# Fitting an antibody to a surface of mixed charge

How can one binder satisfy acids, arginines and exposed hydrophobic side chains that lie close together? Covering a hydrophobic patch can also strip water from nearby charges, which then need partners. That was the problem posed by this site on a bacterial DNA polymerase beta domain-containing protein.

Target sequence: MQEREVQQHLKTITDTIVREFQPEKIILFGSWAWGTPGPDSDVDLFVIKETTQSTRGVARDIDGALWGRRVPLDILVYTPTGVKRRLDRGDFFVRDVIQKGKVLYERS

Starting antibody Fv: VH: EVQLVESGGGLIQPGGSLRLSCAASGFNISEDYMSWVRQAPGKGLEWVSVIAYNGETYYADSVKGRFTISRDNSKNTLYLQMSSLRAEDTAVYYCARIEFRKFDYWGQGTMVTVSS VL: DIQMTQSPFTLSASVGDRVTITCRASQSDGDLLNWYQQKPGKAPKLLIYAVNKLQSGVPSRFSGSESGTDFTLTISSLQPEDFATYYCQQHDGTTITFGQGTKVEIK

Predicted starting complex, target first:
């Protein structure tokens, strides 16, 4: 899939997530954000959402709401507190997402 | 096609030093996390070390202070400098690429035997 | 550090059987768990990432699931080529941890 097509799908996907889940932030990470994507590379989304539900359950709900999407997606969900906890523990993968990721949406 | 080829293994006495190499092709190691994972004969996988794209390094407690991960981006090659080797370090050493917490490509491994 | 306990250590099964391997993590904080297959004399191969997503080229008989801190790899109908050792793997902070492994033996 060409880069222009991915960007068009990303806007639609981002708008759907924002409308239906009201996240705090959506960050693109991985090869589409900072690497060399191939034609089969997944689009990696890091969604920060305040919730009392299981974050893996919310990720499944987001994935389900995007049924019939035209791009392969990987969806990760963290609460703001979960992000802080990971960063306080020195989690360099979460740090990379926050520092190098491309912010697609941020509330106010 | 992504390939990782380890070399430099062999027999060494306790207290000795050895440098392992991992030649990468099909991607630039400067853009990814690169890691060493080892496996003692008949045992499970044990993470050893990782080097980030920005040069930061992390080590398992069992090897801190004795092993140094490094790379030469111009040669697209990852290294593991091992010193103060112990019998417990005897293992097959794998080079692997990490894409966001997952080891998606592995080399064939190179055997290090530490024995008197 | 996250501790992961993999069970069983060894299992024997026949071709066609449903096989289930469990990995229990000491914490479940939205973290990702991956599964690898290793055949004798070969390097490990990524099977499943992010708990339940199949790596490209992996047959659909493999699946992953979770419940709390328990993560499960399932082979719905065991094939002769599935004789191997399976490892779970997780990342926490500055450390990366593998389970002890489960050897699947075909009767």
């Amino acid at each position: 899939m060409q880069e222009r097509e991915v960007q068009q799908h990303l806007k639609t996907i981002t708008d759907t997530i924002v409308r239906e889940f009201q996240p705090e932030k959506i960050i693109l990470f991985g090869s589409w954000a900072w690497g060399t994507p191939g034609p089969d590379s997944d689009v990696d989304l890091f969604v920060i959402k305040e919730t009392t539900q299981s974050t893996r359950g919310v990720a499944r709900d987001i994935d389900g709401a995007l049924w019939g999407r035209r791009v392969p997606l990987d969806i990760l969900v963290y609460t703001p507190t979960g992000v802080k906890r990971r960063l306080d523990r020195g989690d360099f993968f979460v740090r990379d997402v926050i520092q190098k990721g491309k912010v697609l949406y941020e509330r106010s | 096609e992504v390939q990782l080829v380890e070399s430099g293994g062999g027999l060494i006495q306790p207290g000795g030093s050895l440098r392992l190499s991992c030649a990468a092709s099909g991607f630039n190691i400067s853009e990814d996390y690169m890691s060493w994972v080892r496996q003692a004969p008949g045992k499970g996988l044990e993470w050893v070390s990782v080097i980030a794209y920005n040069g930061e390094t992390y080590y398992a407690d069992s090897v801190k202070g004795r092993f140094t991960i490094s790379r030469d981006n111009s040669k697209n090659t990852l290294y593991l400098q091992m010193s103060s080797l112990r019998a417990e370090d005897t293992a097959v050493y794998y080079c692997a690429r990490i894409e966001f917490r997952k080891f998606d490509y592995w080399g064939q491994g190179t055997m290090v035997t530490v024995s008197s | 550090d996250i501790q992961m306990t993999q069970s069983p250590f060894t299992l024997s099964a026949s071709v066609g059987d449903r096989v289930t391997i469990t990995c229990r993590a000491s914490q479940s904080d939205g973290d990702l768990l991956n599964w690898y297959q290793q055949k004798p004399g070969k390097a490990p191969k990524l099977l499943i990432y992010a708990v339940n997503k199949l790596q490209s080229g992996v047959p659909s008989r493999f699946s992953g699931s979770e419940s709390g801190t328990d993560f499960t790899l399932t082979i719905s109908s065991l094939q002769p080529e599935d004789f191997a050792t399976y490892y779970c793997q997780q990342h926490d902070g500055t450390t990366i941890t593998f389970g002890q492994g489960t050897k699947v033996e075909i009767k």

Numbering runs sequentially along each chain. All structures and effects on binding were computational predictions, not measurements. Each round was built on, and compared with, the incumbent, the best design up to that point.

## Round 1: heavy-chain Y53V and F100H, light-chain D31E

Together, these substitutions left computed binding about level, and the starting design stayed. In CDR-H2, valine lost tyrosine's hydrogen bond to target D96. In CDR-H3, histidine traded contact with target F93 for a hydrogen bond to D44. The CDR-L1 glutamate kept the salt bridge to target R86 but approached acidic D91. Gains and losses may have cancelled.

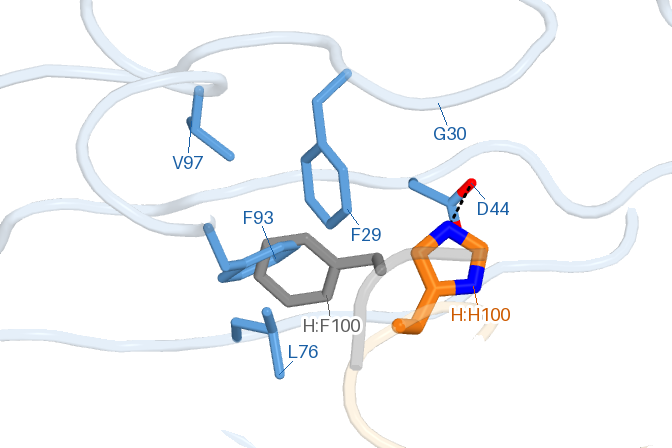
Heavy-chain F100H near target F29, D44 and F93, with the old side chain gray, the new one orange and target residues blue. Throughout, dashed lines are the polar contacts of just the one model drawn; the description keeps to bonds found in a majority of the models.

## Round 2: light-chain D29W, D31R and H91Y

Computed binding fell sharply, and the trio was dropped. The two CDR-L1 aspartates had paired with target R85 and R86, while the CDR-L3 histidine had touched F92. The variant could not be placed reliably, so repulsion between arginines was only a possible explanation.

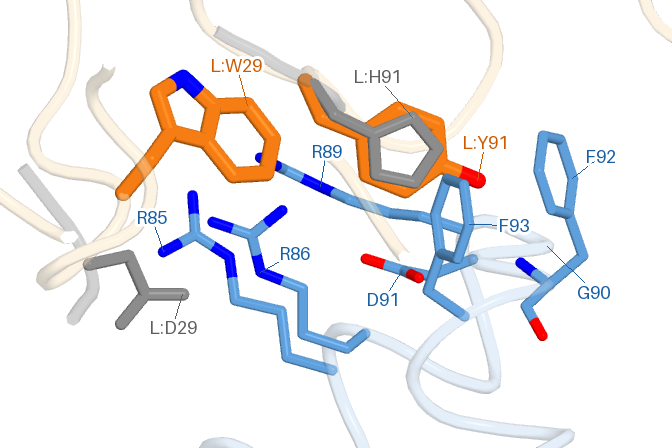
Light-chain D29W and H91Y, laid onto the earlier design's pose, near target R85, R86 and F92.

## Round 3: heavy-chain E31S and Y53V, light-chain D92Y

This combination was computed to be favorable and became the incumbent. The CDR-H1 serine brushed target W34, G35 and T36, where glutamate had made no lasting contact, and valine again gave up the hydrogen bond to D96. In CDR-L3, tyrosine replaced a salt bridge to target R89 with a hydrogen bond and close contact. Aromatic rings can suit arginine, but no substitution could be credited alone.

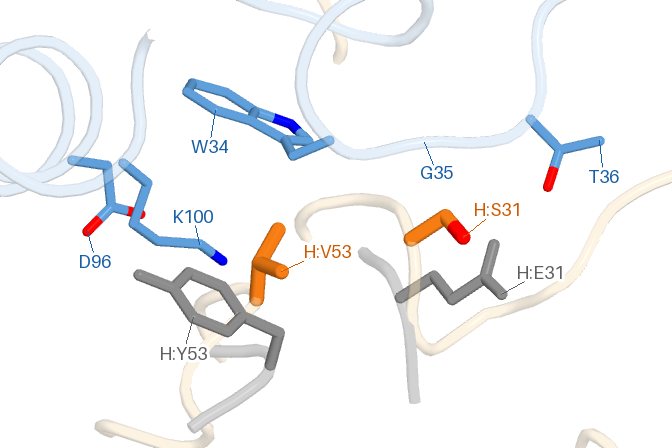
Heavy-chain Y53V and E31S near target W34, G35, T36, D96 and K100.

## Round 4: heavy-chain S31F and K102N, light-chain Y92L

Computed binding went down, so none was kept. Phenylalanine lay against target G35 and T36, but the CDR-H3 asparagine lost lysine's faint contact with D74. Leucine gave up both of tyrosine's interactions with target R89, perhaps costing more than the phenylalanine added.

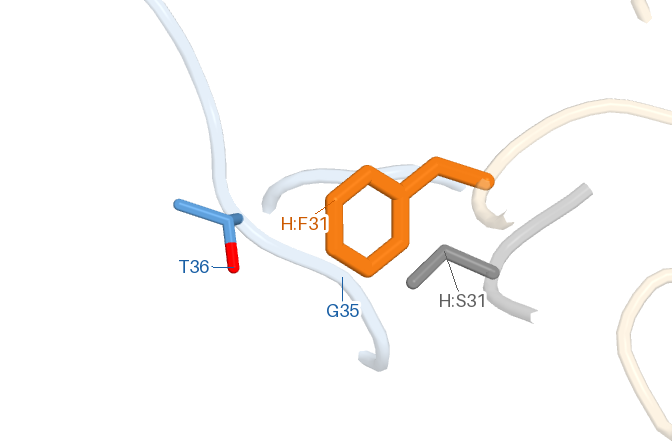
Heavy-chain S31F beside target G35 and T36.

## Round 5: heavy-chain E99R

This charge reversal in CDR-H3 raised computed binding greatly and was carried forward. The glutamate had sat near target D44, acid against acid. Arginine only grazed target S31 and S41 and formed no salt bridge, so relief of repulsion probably mattered most. Heavy-chain V53 also settled against target D96 and K100.

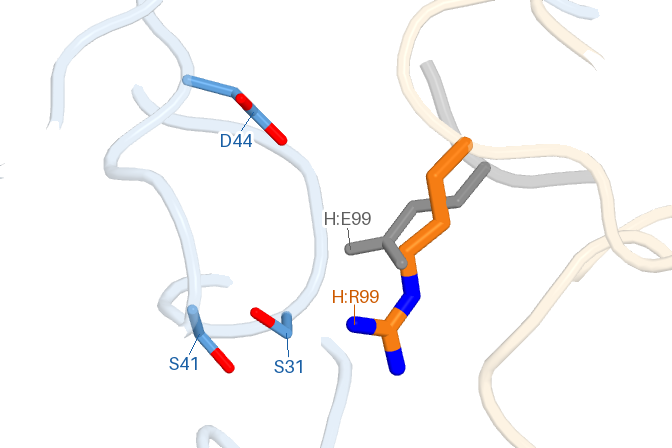
Heavy-chain E99R near target S31, S41 and D44.

## Round 6: heavy-chain N28T and F100H, light-chain G30D

The set was computed to be strongly unfavorable and was discarded. The CDR-H1 threonine lost asparagine's hydrogen bond to target T36. Histidine bonded to target D44 and D74 but abandoned I75 and L76, which phenylalanine had covered. A new salt bridge from the CDR-L1 aspartate to target R86 evidently did not compensate.

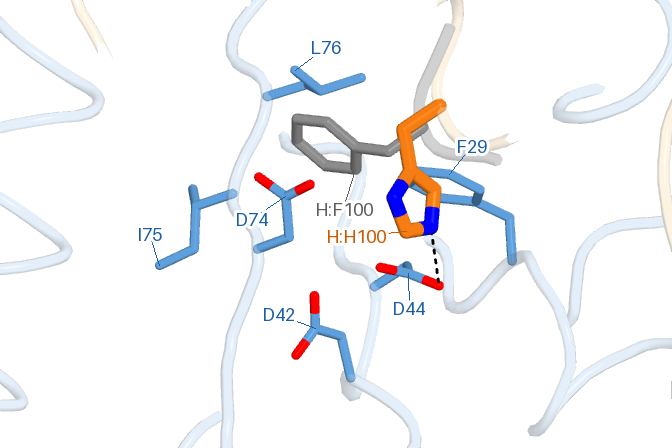
Heavy-chain F100H among target F29, D44, D74, I75 and L76.

## Round 7: heavy-chain F100H and R101K, light-chain D29E

Computed binding dropped steeply, leaving the incumbent in place. Histidine lost contact with target D44 and I75. The CDR-H3 lysine preserved the salt bridge to target D91 but came near positive R86. The longer light-chain acid held target R85 and released R89. Any of these shifts could have contributed.

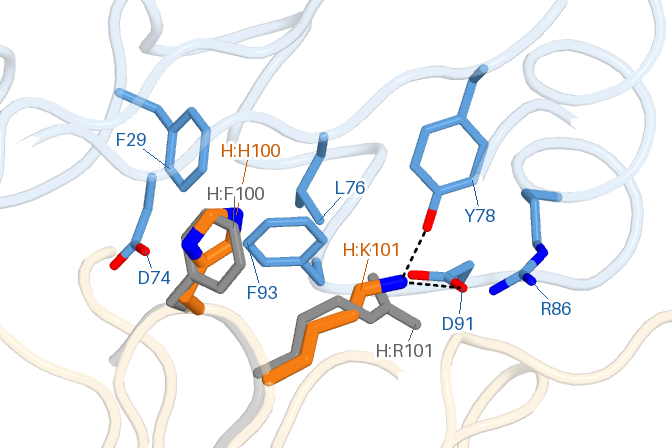
Heavy-chain F100H and R101K near target F29, D74, R86 and D91.

## Round 8: light-chain D31W

Tryptophan was computed to be highly unfavorable and was not retained. Aspartate had formed a salt bridge with target R86 and hydrogen bonds with Y78 and R56. The large ring instead spread over target T55, R56, A59, L76 and Y78. Broader contact apparently could not replace an acid beside R86.

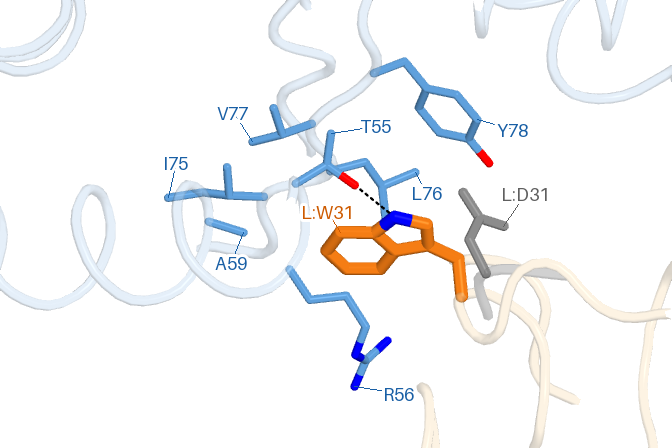
Light-chain D31W against target T55, R56, A59, L76 and Y78.

## Round 9: light-chain Y49K

This framework substitution sent computed binding far down and was set aside. Tyrosine had rested against target D74 and hydrogen-bonded to it, whereas lysine paired with D42. Although salt bridges also appeared elsewhere, a firm ring bearing a hydroxyl seemed to suit this spot better than a flexible cation.

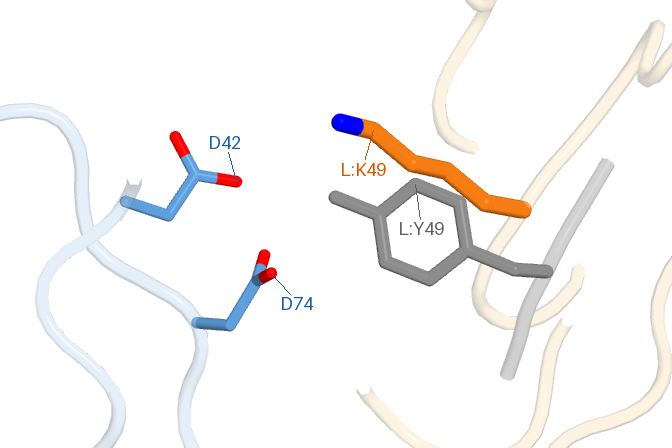
Light-chain Y49K near target D42 and D74.

## Round 10: light-chain D29I

A large fall in computed binding ruled out this substitution. Aspartate had bridged target R85 and R89, and its backbone had bonded to R86. The variant's placement was too uncertain to interpret, though a wholly nonpolar side chain plausibly fitted poorly among arginines.

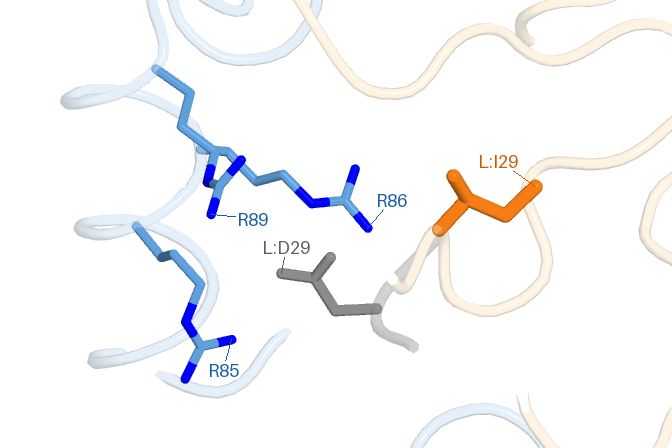
Light-chain D29I near target R85, R86 and R89.

## Round 11: light-chain G93N

Computed binding declined markedly, and glycine stayed. This CDR-L3 position had skimmed the target from R89 to F92. Asparagine pressed against R89, while light-chain D31 lost its salt bridge to target R86. The added side chain may have displaced the neighboring loops.

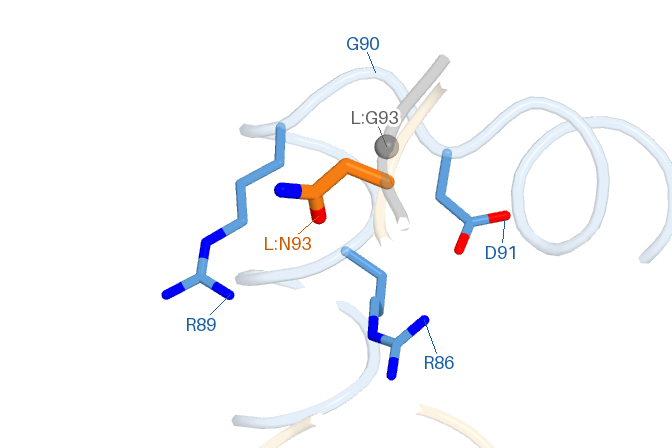
Light-chain G93N near target R86, R89, G90 and D91.

## Round 12: heavy-chain N54S and F100H, light-chain L32P

These were computed to be unfavorable and went no further. The CDR-H2 serine lost asparagine's hydrogen bond to target D96. Histidine again bonded to target D44 and D74 while leaving I75 and L76. The CDR-L1 proline touched target R56 instead of L76, so reduced hydrophobic coverage was one possible cost.

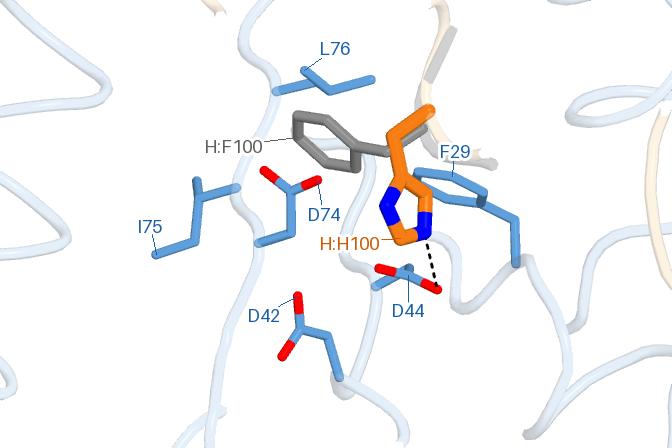
Heavy-chain F100H near target F29, D44, D74 and L76.

## Round 13: heavy-chain F100A, light-chain D31P and T94N

Computed binding plunged, and the incumbent held. The substitutions removed the ring covering target F29 and L76, the acid paired with R86, and the CDR-L3 threonine touching G90. No dependable binding geometry emerged to tell these losses apart.

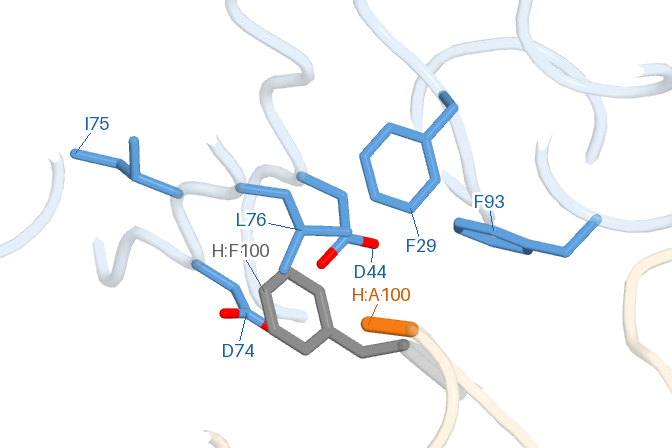
Heavy-chain F100A near target F29, I75 and L76.

## Round 14: heavy-chain F100T and R101W, light-chain D31Y

This variant was computed to be very unfavorable and was rejected. Of phenylalanine's partners, threonine retained only target F29. Tryptophan took over some of that surface but surrendered arginine's salt bridge to target D91. Tyrosine bonded to the backbone of target V77 while losing the bridge to R86. The rings apparently could not make up for the missing charge pairs.

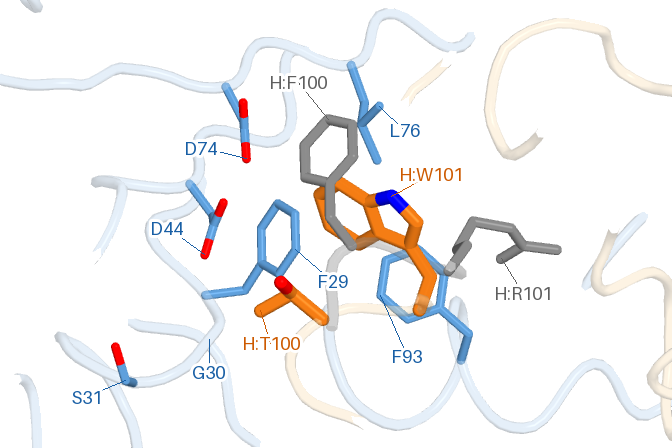
Heavy-chain F100T and R101W near target F29, D74, L76 and F93.

## Round 15: heavy-chain Y33E and F100L, light-chain D31G

Computed binding went down substantially, and all three were dropped. In CDR-H1, glutamate replaced a hydrogen bond to target D96 with a like-charge encounter. Leucine kept most of phenylalanine's contacts but missed target I75. Glycine retained only the backbone bond to target R56. The electrostatic changes were plausible, though unseparated, causes.

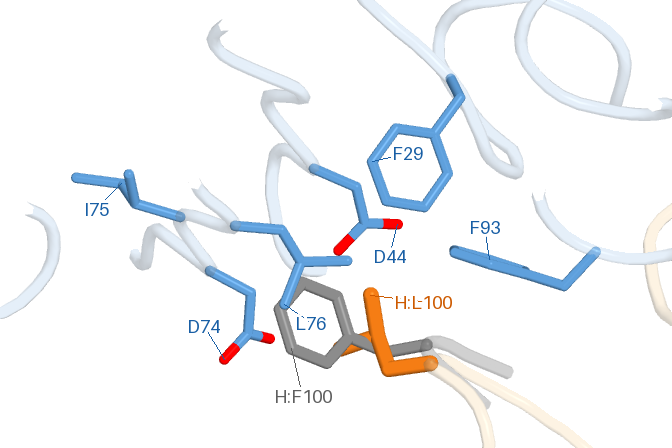
Heavy-chain F100L among target F29, D44, D74, I75 and L76.

## Round 16: light-chain D29T, D31E and N52D

Computed binding went up, making this the incumbent. Threonine gave up aspartate's salt bridges but hydrogen-bonded to target R89 through its backbone. Glutamate reached both target R86 and R89, despite nearby D91. In CDR-L2, aspartate paired with target R56, where asparagine had lacked a steady partner. Redistributing the acids probably helped, and it showed that light-chain position 29 could do without a charge in this setting.

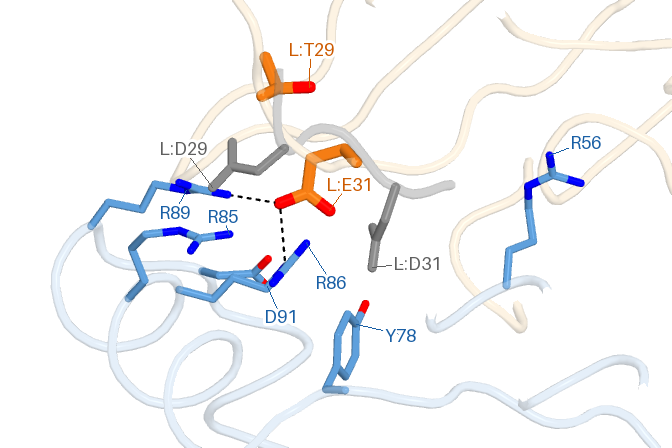
Light-chain D31E and D29T near target R85, R86, R89 and D91.

## Round 17: heavy-chain A52D, F100M and R101L

The combination was computed to be severely unfavorable and was not adopted. Where the CDR-H2 alanine had made only light contact, aspartate paired with target R95 but also approached acidic D96. Methionine missed target I75, and leucine kept contact with F93 while losing the salt bridge to D91. These costs presumably outweighed the new pair.

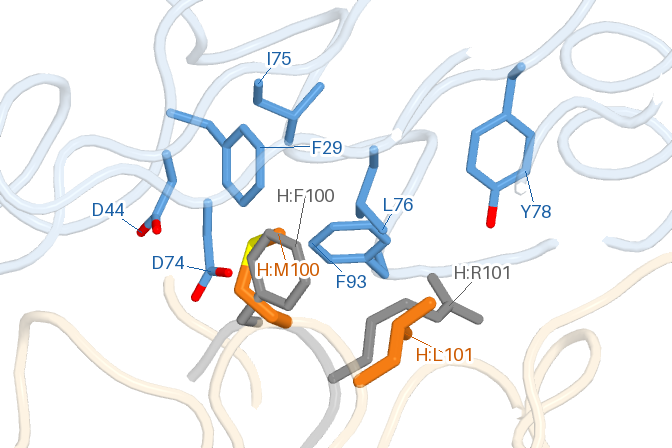
Heavy-chain F100M and R101L near target F29, I75, L76 and F93.

## The resulting design

The design from round 16 was best overall, with a confidently modelled interface and computed binding far above the start. It carried heavy-chain E31S, Y53V and E99R, and light-chain D29T, D31E, N52D and D92Y.

Final sequences: VH: EVQLVESGGGLIQPGGSLRLSCAASGFNISSDYMSWVRQAPGKGLEWVSVIAVNGETYYADSVKGRFTISRDNSKNTLYLQMSSLRAEDTAVYYCARIRFRKFDYWGQGTMVTVSS VL: DIQMTQSPFTLSASVGDRVTITCRASQSTGELLNWYQQKPGKAPKLLIYAVDKLQSGVPSRFSGSESGTDFTLTISSLQPEDFATYYCQQHYGTTITFGQGTKVEIK

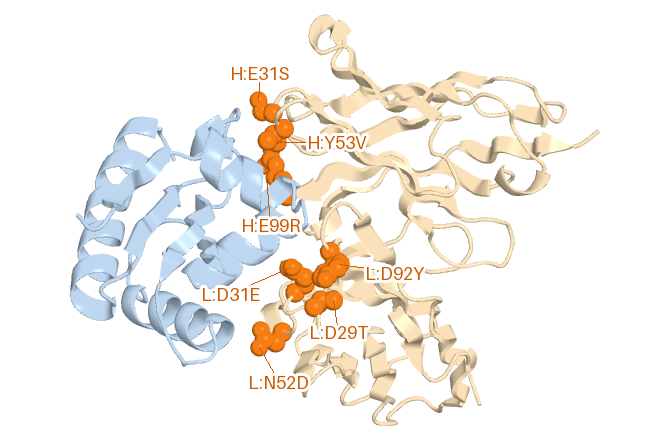
The final complex, with the target pale blue, the binder pale orange and side chains differing from the start as orange spheres.

## What the target wanted

The predictions favored ring contacts bordered by well-placed charges. Heavy-chain F100 covered target F29, I75 and L76, while heavy-chain Y33 and Y58 and light-chain H91 gathered around target F92. No variant replacing heavy-chain F100 came out ahead, although all carried other substitutions and one with histidine broke even.

On the light chain, the predictions favored an acid at 31 for target R86, tyrosine at 49 for target D74, and glycine at 93. The gains also included a small polar residue at 29, an acid at 52 facing target R56, and tyrosine at 92 against target R89, each tested only in combination. On the heavy chain, they favored arginine over glutamate at 99, near target D44, and retained R101 opposite target D91.

The choices to avoid, by these predictions, were heavy-chain acids beside target D44 or D96, nonpolar side chains at light-chain 29 or 31, and trading an established contact merely to gain a salt bridge.